Scientist: The target is an RNA-binding protein from a Candidatus Verstraetearchaeota archaeon: MMLELRVKHRYPLRGRESREVLRTLSELYPKLYSALAINSRKAHVERMITDRGQEVYSVNGRPVLIKLDEDALVPAITAMHVCSDDVPKVVVDRGAIPHIANGADVMAPGVVQVEGEFEVGDIVAIADEKYRKIIAIGVALTSSGELRCMKKGKVVKNLHYVGDKLWKLIQKVYG

The starting design is a 73-residue minibinder: SFEDLSRSELIDVMAELLGLSREEFLAREEFYAENFGPVGPDEDDENEDGKPTRRQLIRVIRTYIEYVMNPNQ

Predicted structure:
Amino acid sequence: MMLELRVKHRYPLRGRESREVLRTLSELYPKLYSALAINSRKAHVERMITDRGQEVYSVNGRPVLIKLDEDALVPAITAMHVCSDDVPKVVVDRGAIPHIANGADVMAPGVVQVEGEFEVGDIVAIADEKYRKIIAIGVALTSSGELRCMKKGKVVKNLHYVGDKLWKLIQKVYG
Amino acid sequence: SFEDLSRSELIDVMAELLGLSREEFLAREEFYAENFGPVGPDEDDENEDGKPTRRQLIRVIRTYIEYVMNPNQ
Repeated sequence: MMLELRVKHRYPLRGRESREVLRTLSELYPKLYSALAINSRKAHVERMITDRGQEVYSVNGRPVLIKLDEDALVPAITAMHVCSDDVPKVVVDRGAIPHIANGADVMAPGVVQVEGEFEVGDIVAIADEKYRKIIAIGVALTSSGELRCMKKGKVVKNLHYVGDKLWKLIQKVYG
Repeated sequence: SFEDLSRSELIDVMAELLGLSREEFLAREEFYAENFGPVGPDEDDENEDGKPTRRQLIRVIRTYIEYVMNPNQ
């Protein structure tokens, strides 16, 4: 790729906007919110907008929420390393790692375990079995129930993964 | 550096990172080539056989060493 993803705007949020980000985090991902131990009265909340329109929200220099598009507001992957209990997980086979970590969608034969329950359209974390780390986040293309019976086909669309352009930008700015 | 390694040597590195023997990795590679389409959406990398290219292997190895195997600091 010749072009890198770039910061378009980056600025602190104040008052109502800051509280709304924290409220949204607590409503969508309450266990993550609790685990982050944010002092809401003193929290420094920042919005970073990329030149491709993604929005990254940080609290006290830590990325917490990412708006990937109008329909995808996901926890930051590094935030999920603190706590991923709010998000169902698919654990992928070690042989699938070269595919997933290059941005491939998760296919049914690549799934070795499902943790939690989900429906089509739910945000799902994609985890490496060996290191027990979230390596990507995606959106369910099947329910968890359907997945258990599937032998072929796409089950999770890969939206954002460790090492993608957005990941590299976030690490450059906040890492 | 990984840029100096052949694809075969990169497979050895990747298999070790993943906790697989070379033979286990290759068997899974063949399986996923049949069941997955092209690896990744990167416009600069295309594989026609469904197997990771040399460049894709280097990318994953670096990502794993730098981030997945090392705790976030």

Where does it sit?

Colleague: It covers the target helix spanning R94 to N102, and its third helix reaches target Y131, V162 and W167. Every structure and effect on binding here is a computed prediction, not a measurement. Mutations are all in the binder, and each variant is compared with the parent, the best design so far.

Scientist: Following L to T at position 18 and V to A at position 68, how does binding compare?

Colleague: It is predicted to be worse. In helix 1, T18 keeps the backbone hydrogen bond to target R94 but loses leucine's packing against R94, I97 and P98. In helix 3, A68 reaches target Y131 but no longer K133. Either shorter side chain could be responsible.

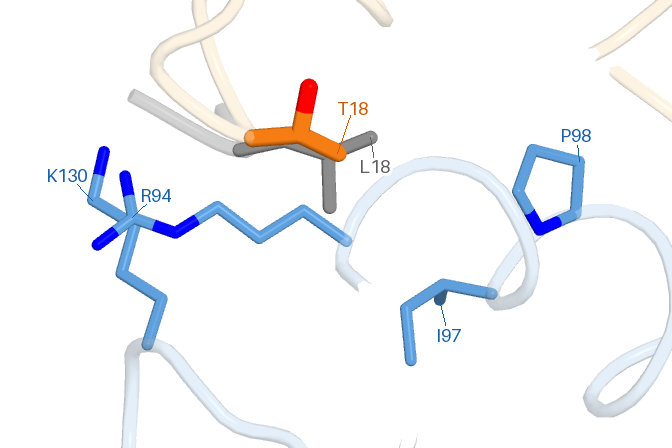
L to T at position 18, old side chain gray and new orange, with target R94, I97 and P98 in blue. Only one of the repeated predictions is pictured each time, with dashes for its possible hydrogen bonds; the text goes by what most predictions agree on, which may be fewer bonds.

Scientist: Do V to I at position 60 and Y to W at position 64 impair binding?

Colleague: No, predicted binding improves, and this becomes the parent. Both sit in helix 3. I60 keeps target P98 and A101 and adds N102. W64 rests on target I97, D128 and Y131, giving up tyrosine's hydrogen bond to D128. The larger hydrophobic pair probably fills the interface better.

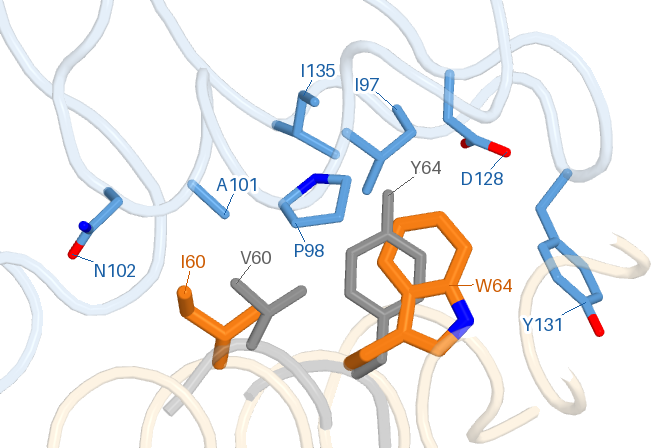
V to I at position 60 and Y to W at position 64, with target I97, P98, N102 and Y131.

Scientist: So if I introduce E to I at position 46 and P to F at position 52, does binding go down?

Colleague: No, it is expected to go up, and both loop mutations carry forward. Position 46 has no lasting target contact before or after. Proline 52 meets only target H99, whereas phenylalanine spreads across P98, H99 and N102. That broader surface plausibly helps, though neither mutation is tested alone.

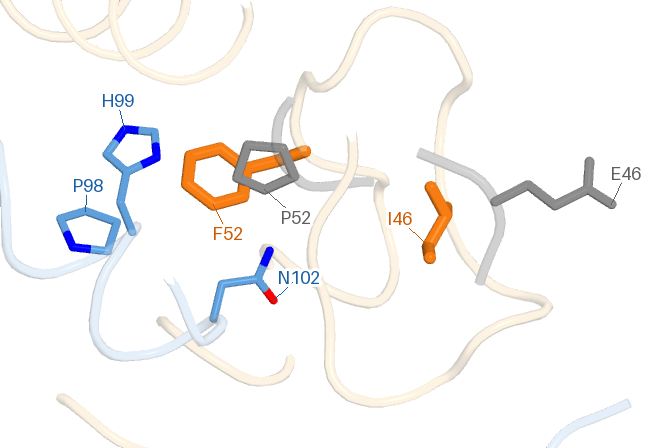
E to I at position 46 and P to F at position 52, with target P98, H99 and N102.

Scientist: Would a variant with D to Q at position 42 and R to F at position 59 bind better or worse?

Colleague: Far worse in the prediction, with no reliable placement on the target. In the parent, loop residue D42 touches target M2, while R59 in helix 3 hydrogen-bonds to target N102 and the A101 backbone. Phenylalanine's ring cannot make those bonds, which may contribute.

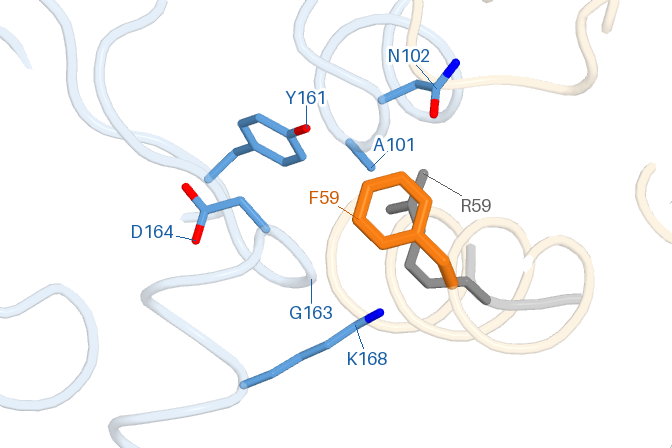
R to F at position 59, laid onto the parent's pose, with target A101, N102 and K168.

Scientist: After Y to E at position 32 and F to W at position 52, how does the binder compare?

Colleague: Modelled binding is far worse. Y32 in helix 2 covers target A96, H99, A104 and M107, while glutamate keeps only H99. W52 retains phenylalanine's partners. Putting a charge beside that largely nonpolar patch seems costly, though tryptophan's bulk may also matter.

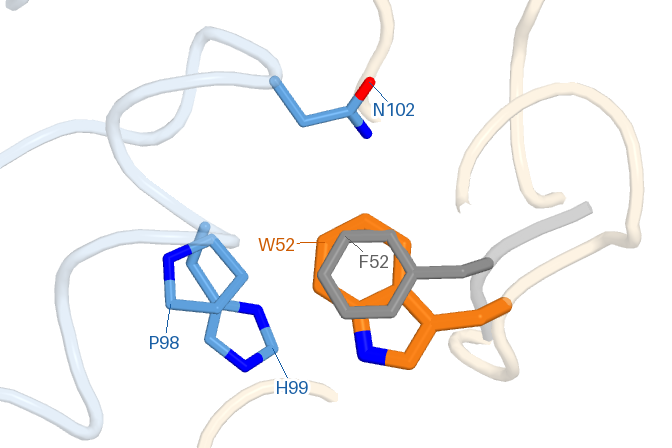
F to W at position 52, with target P98, H99 and N102.

Scientist: Do Y to K at position 67 and V to A at position 68 weaken binding?

Colleague: Yes, predicted binding is severely impaired. Y67 in helix 3 lies against target V162 and W167 and hydrogen-bonds with K133 and the I134 backbone; lysine holds no stable contact. A68 trades target Y131 and K133 for V162. Losing the aromatic ring is a likely cost.

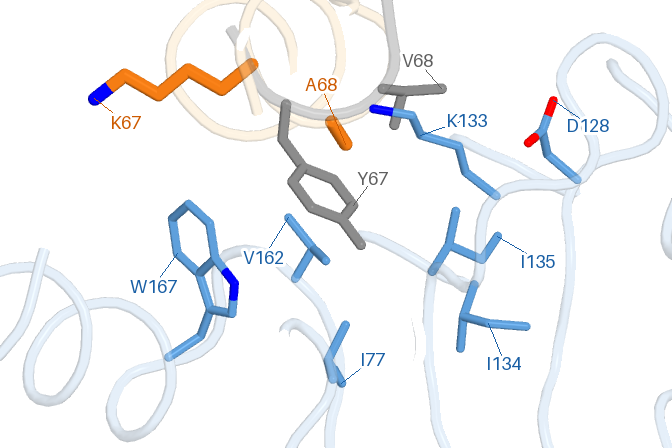
Y to K at position 67 and V to A at position 68, with target K133, I134, V162 and W167.

Scientist: If I introduce F to M at position 52 and R to N at position 59, does binding drop?

Colleague: Yes, it is predicted to drop. M52 only grazes the target residues phenylalanine covers. N59 hydrogen-bonds to target K168 and the G163 backbone instead of A101 and N102. Both changes appear to loosen the hold on that target helix.

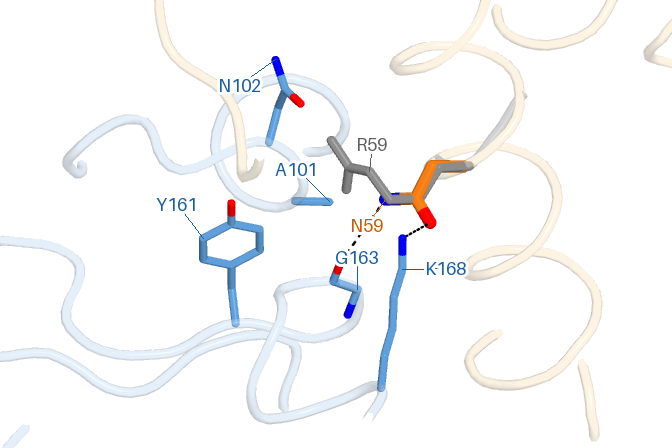
R to N at position 59, with target A101, N102, G163 and K168.

Scientist: Would L to M at position 20 with P to E at position 41 bind better or worse?

Colleague: Neither; computed binding is about the same, so the parent stays. Both are loop positions. M20 keeps target R94 and adds G95. Where proline only brushes the target, E41 hydrogen-bonds to the K165 backbone but approaches negatively charged D164. Gains and repulsion may cancel.

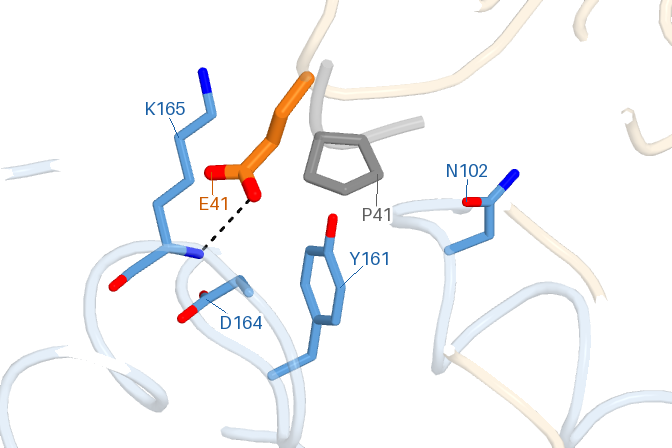
P to E at position 41, with target D164 and K165.

Scientist: Following L to W at position 18 and G to N at position 40, how does binding compare?

Colleague: It is predicted to be worse. W18 meets target I97 and P98 just as leucine does, while loop residue N40 loses glycine's backbone hydrogen bond to target N102. The previous variant loses that bond without a net penalty, so it is an incomplete explanation.

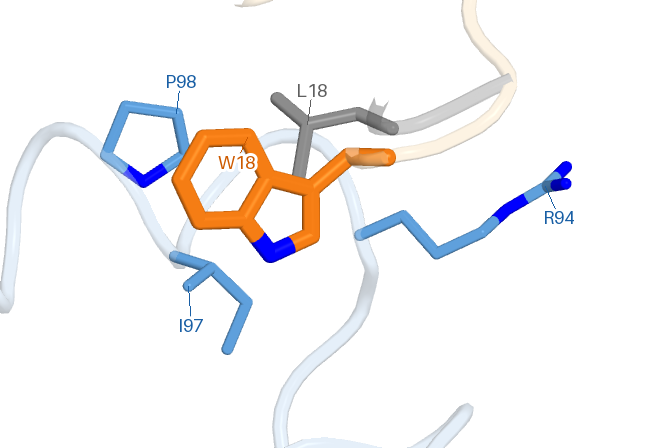
L to W at position 18, with target R94, I97 and P98.

Scientist: Do L to Y at position 18 and I to V at position 60 impair binding?

Colleague: Yes, the computed loss is large. V60 no longer reaches target N102. Y18 keeps target I97 and P98, but its neighbours G19 and L20 lose target R94. The ring may displace that loop while valine leaves space unfilled.

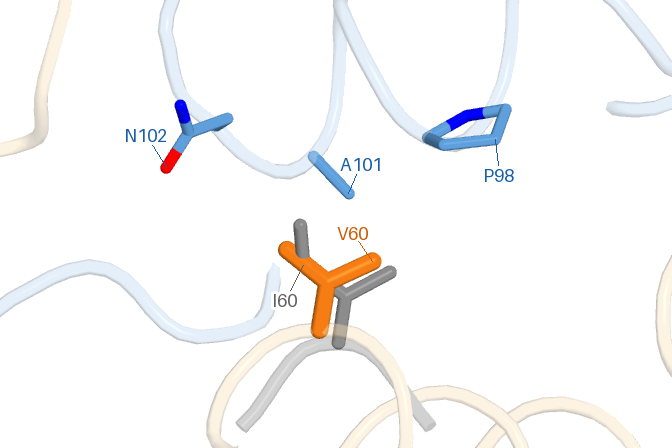
I to V at position 60, with target P98, A101 and N102.

Scientist: If I make D to E at position 42 and F to L at position 52, does binding go down?

Colleague: Yes, it is expected to fall. Residue 42 moves from target M2 to K165, and L52 keeps target H99 and N102 but misses P98. Binder V39 and G40 also lose their backbone bonds to N102. Reduced coverage and a shifted loop could both contribute.

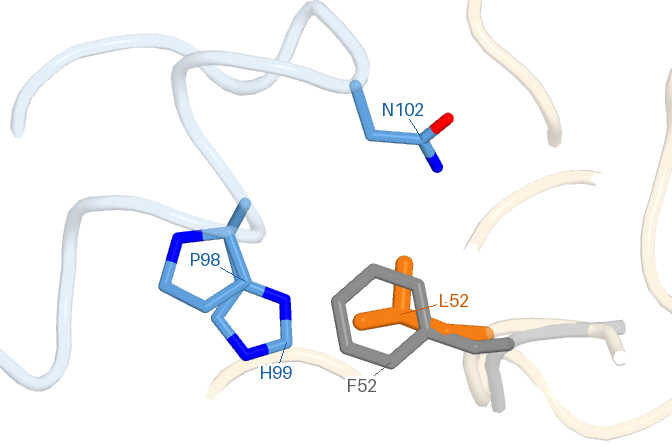
F to L at position 52, with target P98, H99 and N102.

Scientist: Would L to F at position 18 with Y to D at position 67 bind better or worse?

Colleague: Far worse, by prediction. F18 keeps leucine's partners. D67 touches and hydrogen-bonds to target W167 but loses V162, K133 and I134. As with lysine, a charged group seems a poor substitute for tyrosine on this hydrophobic patch.

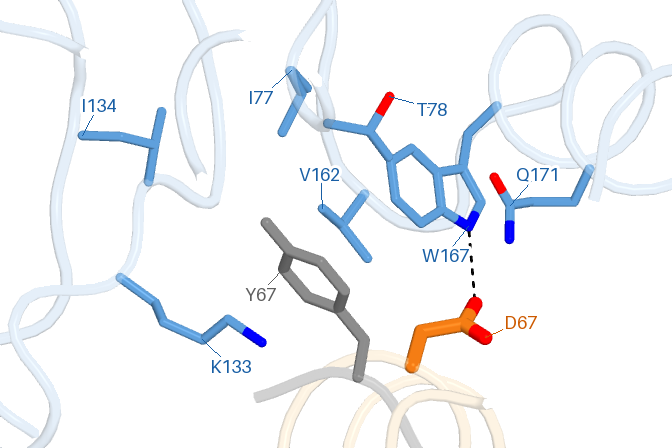
Y to D at position 67, with target K133, I134, V162 and W167.

Scientist: After F to V at position 36 and V to M at position 68, how does the binder compare?

Colleague: It is predicted to bind comparably, and the parent stays. Loop residue F36 covers target A104, D105, M107 and K154; valine keeps only M107. M68 adds target D128, I135 and a backbone bond to K133, perhaps offsetting that loss.

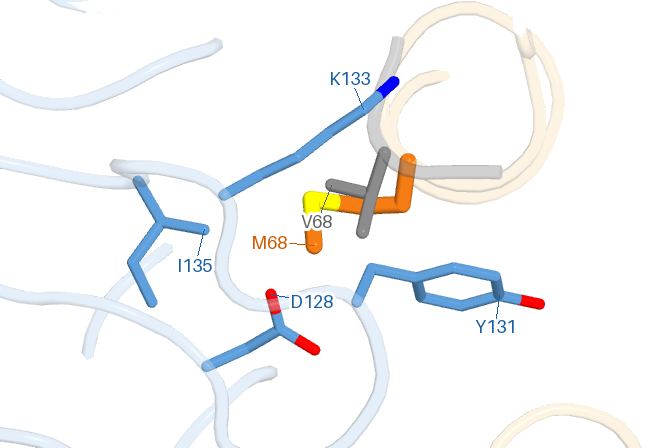
V to M at position 68, with target D128, Y131, K133 and I135.

Scientist: Do F to I at position 31 and F to Y at position 52 hurt binding?

Colleague: Yes, modelled binding suffers greatly. In helix 2, I31 loses target M107, as does nearby binder F36. Y52 keeps its packing and adds hydrogen bonds to target P98 and H99. Uncovering M107 may be the cost, or the hydroxyl may fit less well than its bonds suggest.

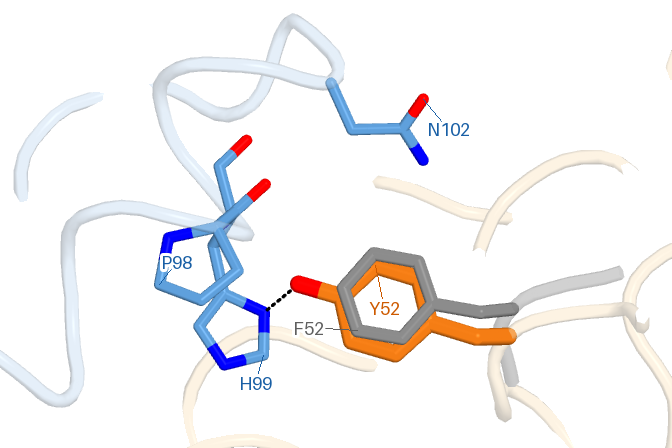
F to Y at position 52, with target P98, H99 and N102.

Scientist: So with E to Q at position 29 and D to Y at position 44, does binding go down?

Colleague: Yes, predicted binding drops sharply, with no trustworthy bound arrangement. In the parent, E29 in helix 2 touches target H99, and loop residue D44 hydrogen-bonds to the backbone of target M2. Both mutations remove a negative charge, but the contacts do not establish the cause.

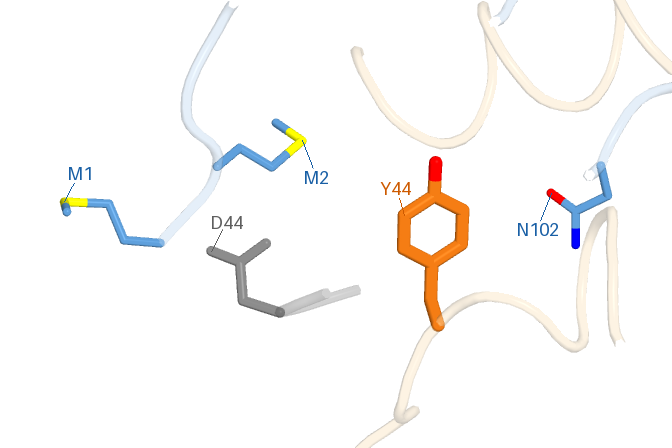
D to Y at position 44, laid onto the parent's pose, with target M1, M2 and N102.

Scientist: Would G to D at position 19 with V to E at position 68 bind better or worse?

Colleague: Neither; expected binding is about the same, and the parent stays. Loop residue D19 keeps the backbone bond to target R94 and gains a salt bridge with K130. E68 still touches target Y131 and bonds through its backbone to K133, but sits near acidic D128. The charge effects may balance.

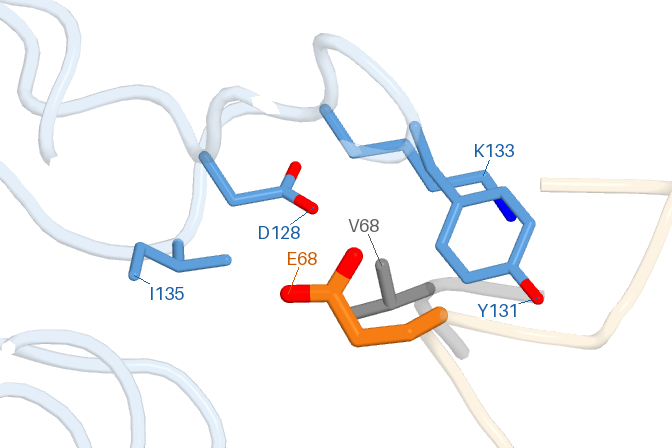
V to E at position 68, with target D128, Y131 and K133.

Scientist: Following D to Y at position 42 and M to Y at position 69, how does binding compare?

Colleague: It is predicted to be far worse. Y42 leaves target M2 for D164 and K165, while Y69 in helix 3 keeps target Y131. Binder F36 loses target A104 and D105, suggesting an unfavorable loop rearrangement.

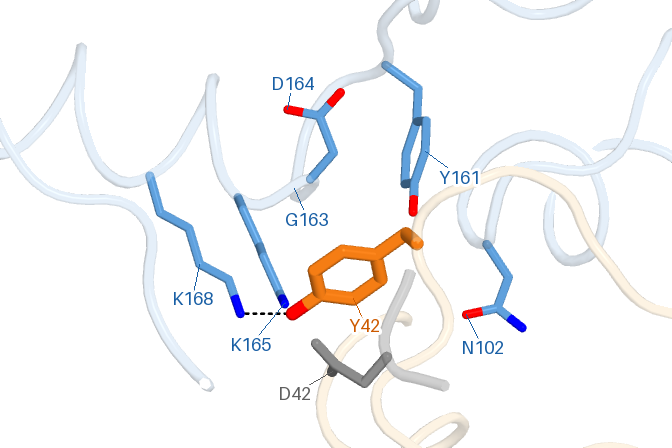
D to Y at position 42, with the parent laid onto the new pose, beside target D164 and K165.

Scientist: Which design is best overall?

Colleague: The one carrying I60, W64, I46 and F52, predicted to bind far better than the start, with a confidently modelled interface: SFEDLSRSELIDVMAELLGLSREEFLAREEFYAENFGPVGPDEDDINEDGKFTRRQLIRIIRTWIEYVMNPNQ

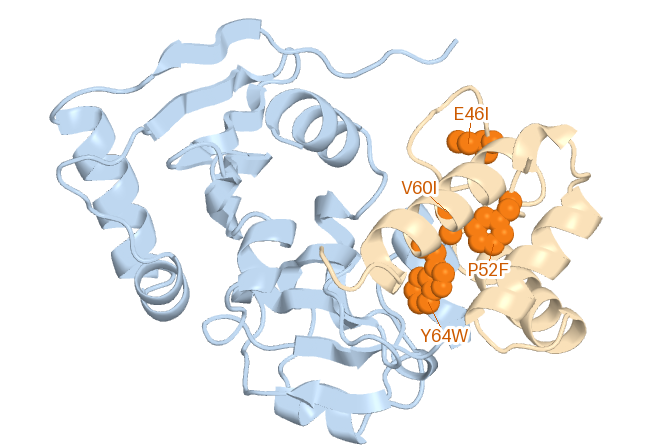
The final complex, target pale blue and binder pale orange, with side chains that differ from the start as orange spheres.

Scientist: What does this target want from a binder?

Colleague: The predictions favor close hydrophobic packing around target I97 to N102: leucine at binder position 18, phenylalanine at 52, isoleucine at 60 and tryptophan at 64. They also favor aromatic F31 and Y32 against target M107, Y67 against target V162 and W167, and R59 hydrogen-bonding to target A101 and N102.

They argue against charges at binder positions 32 and 67, shrinking or enlarging 18 and 52, and replacing acidic E29, D42 or D44. Position 68 appears more flexible, accepting methionine or glutamate. Because the mutations all come in pairs, each single-position preference remains an inference.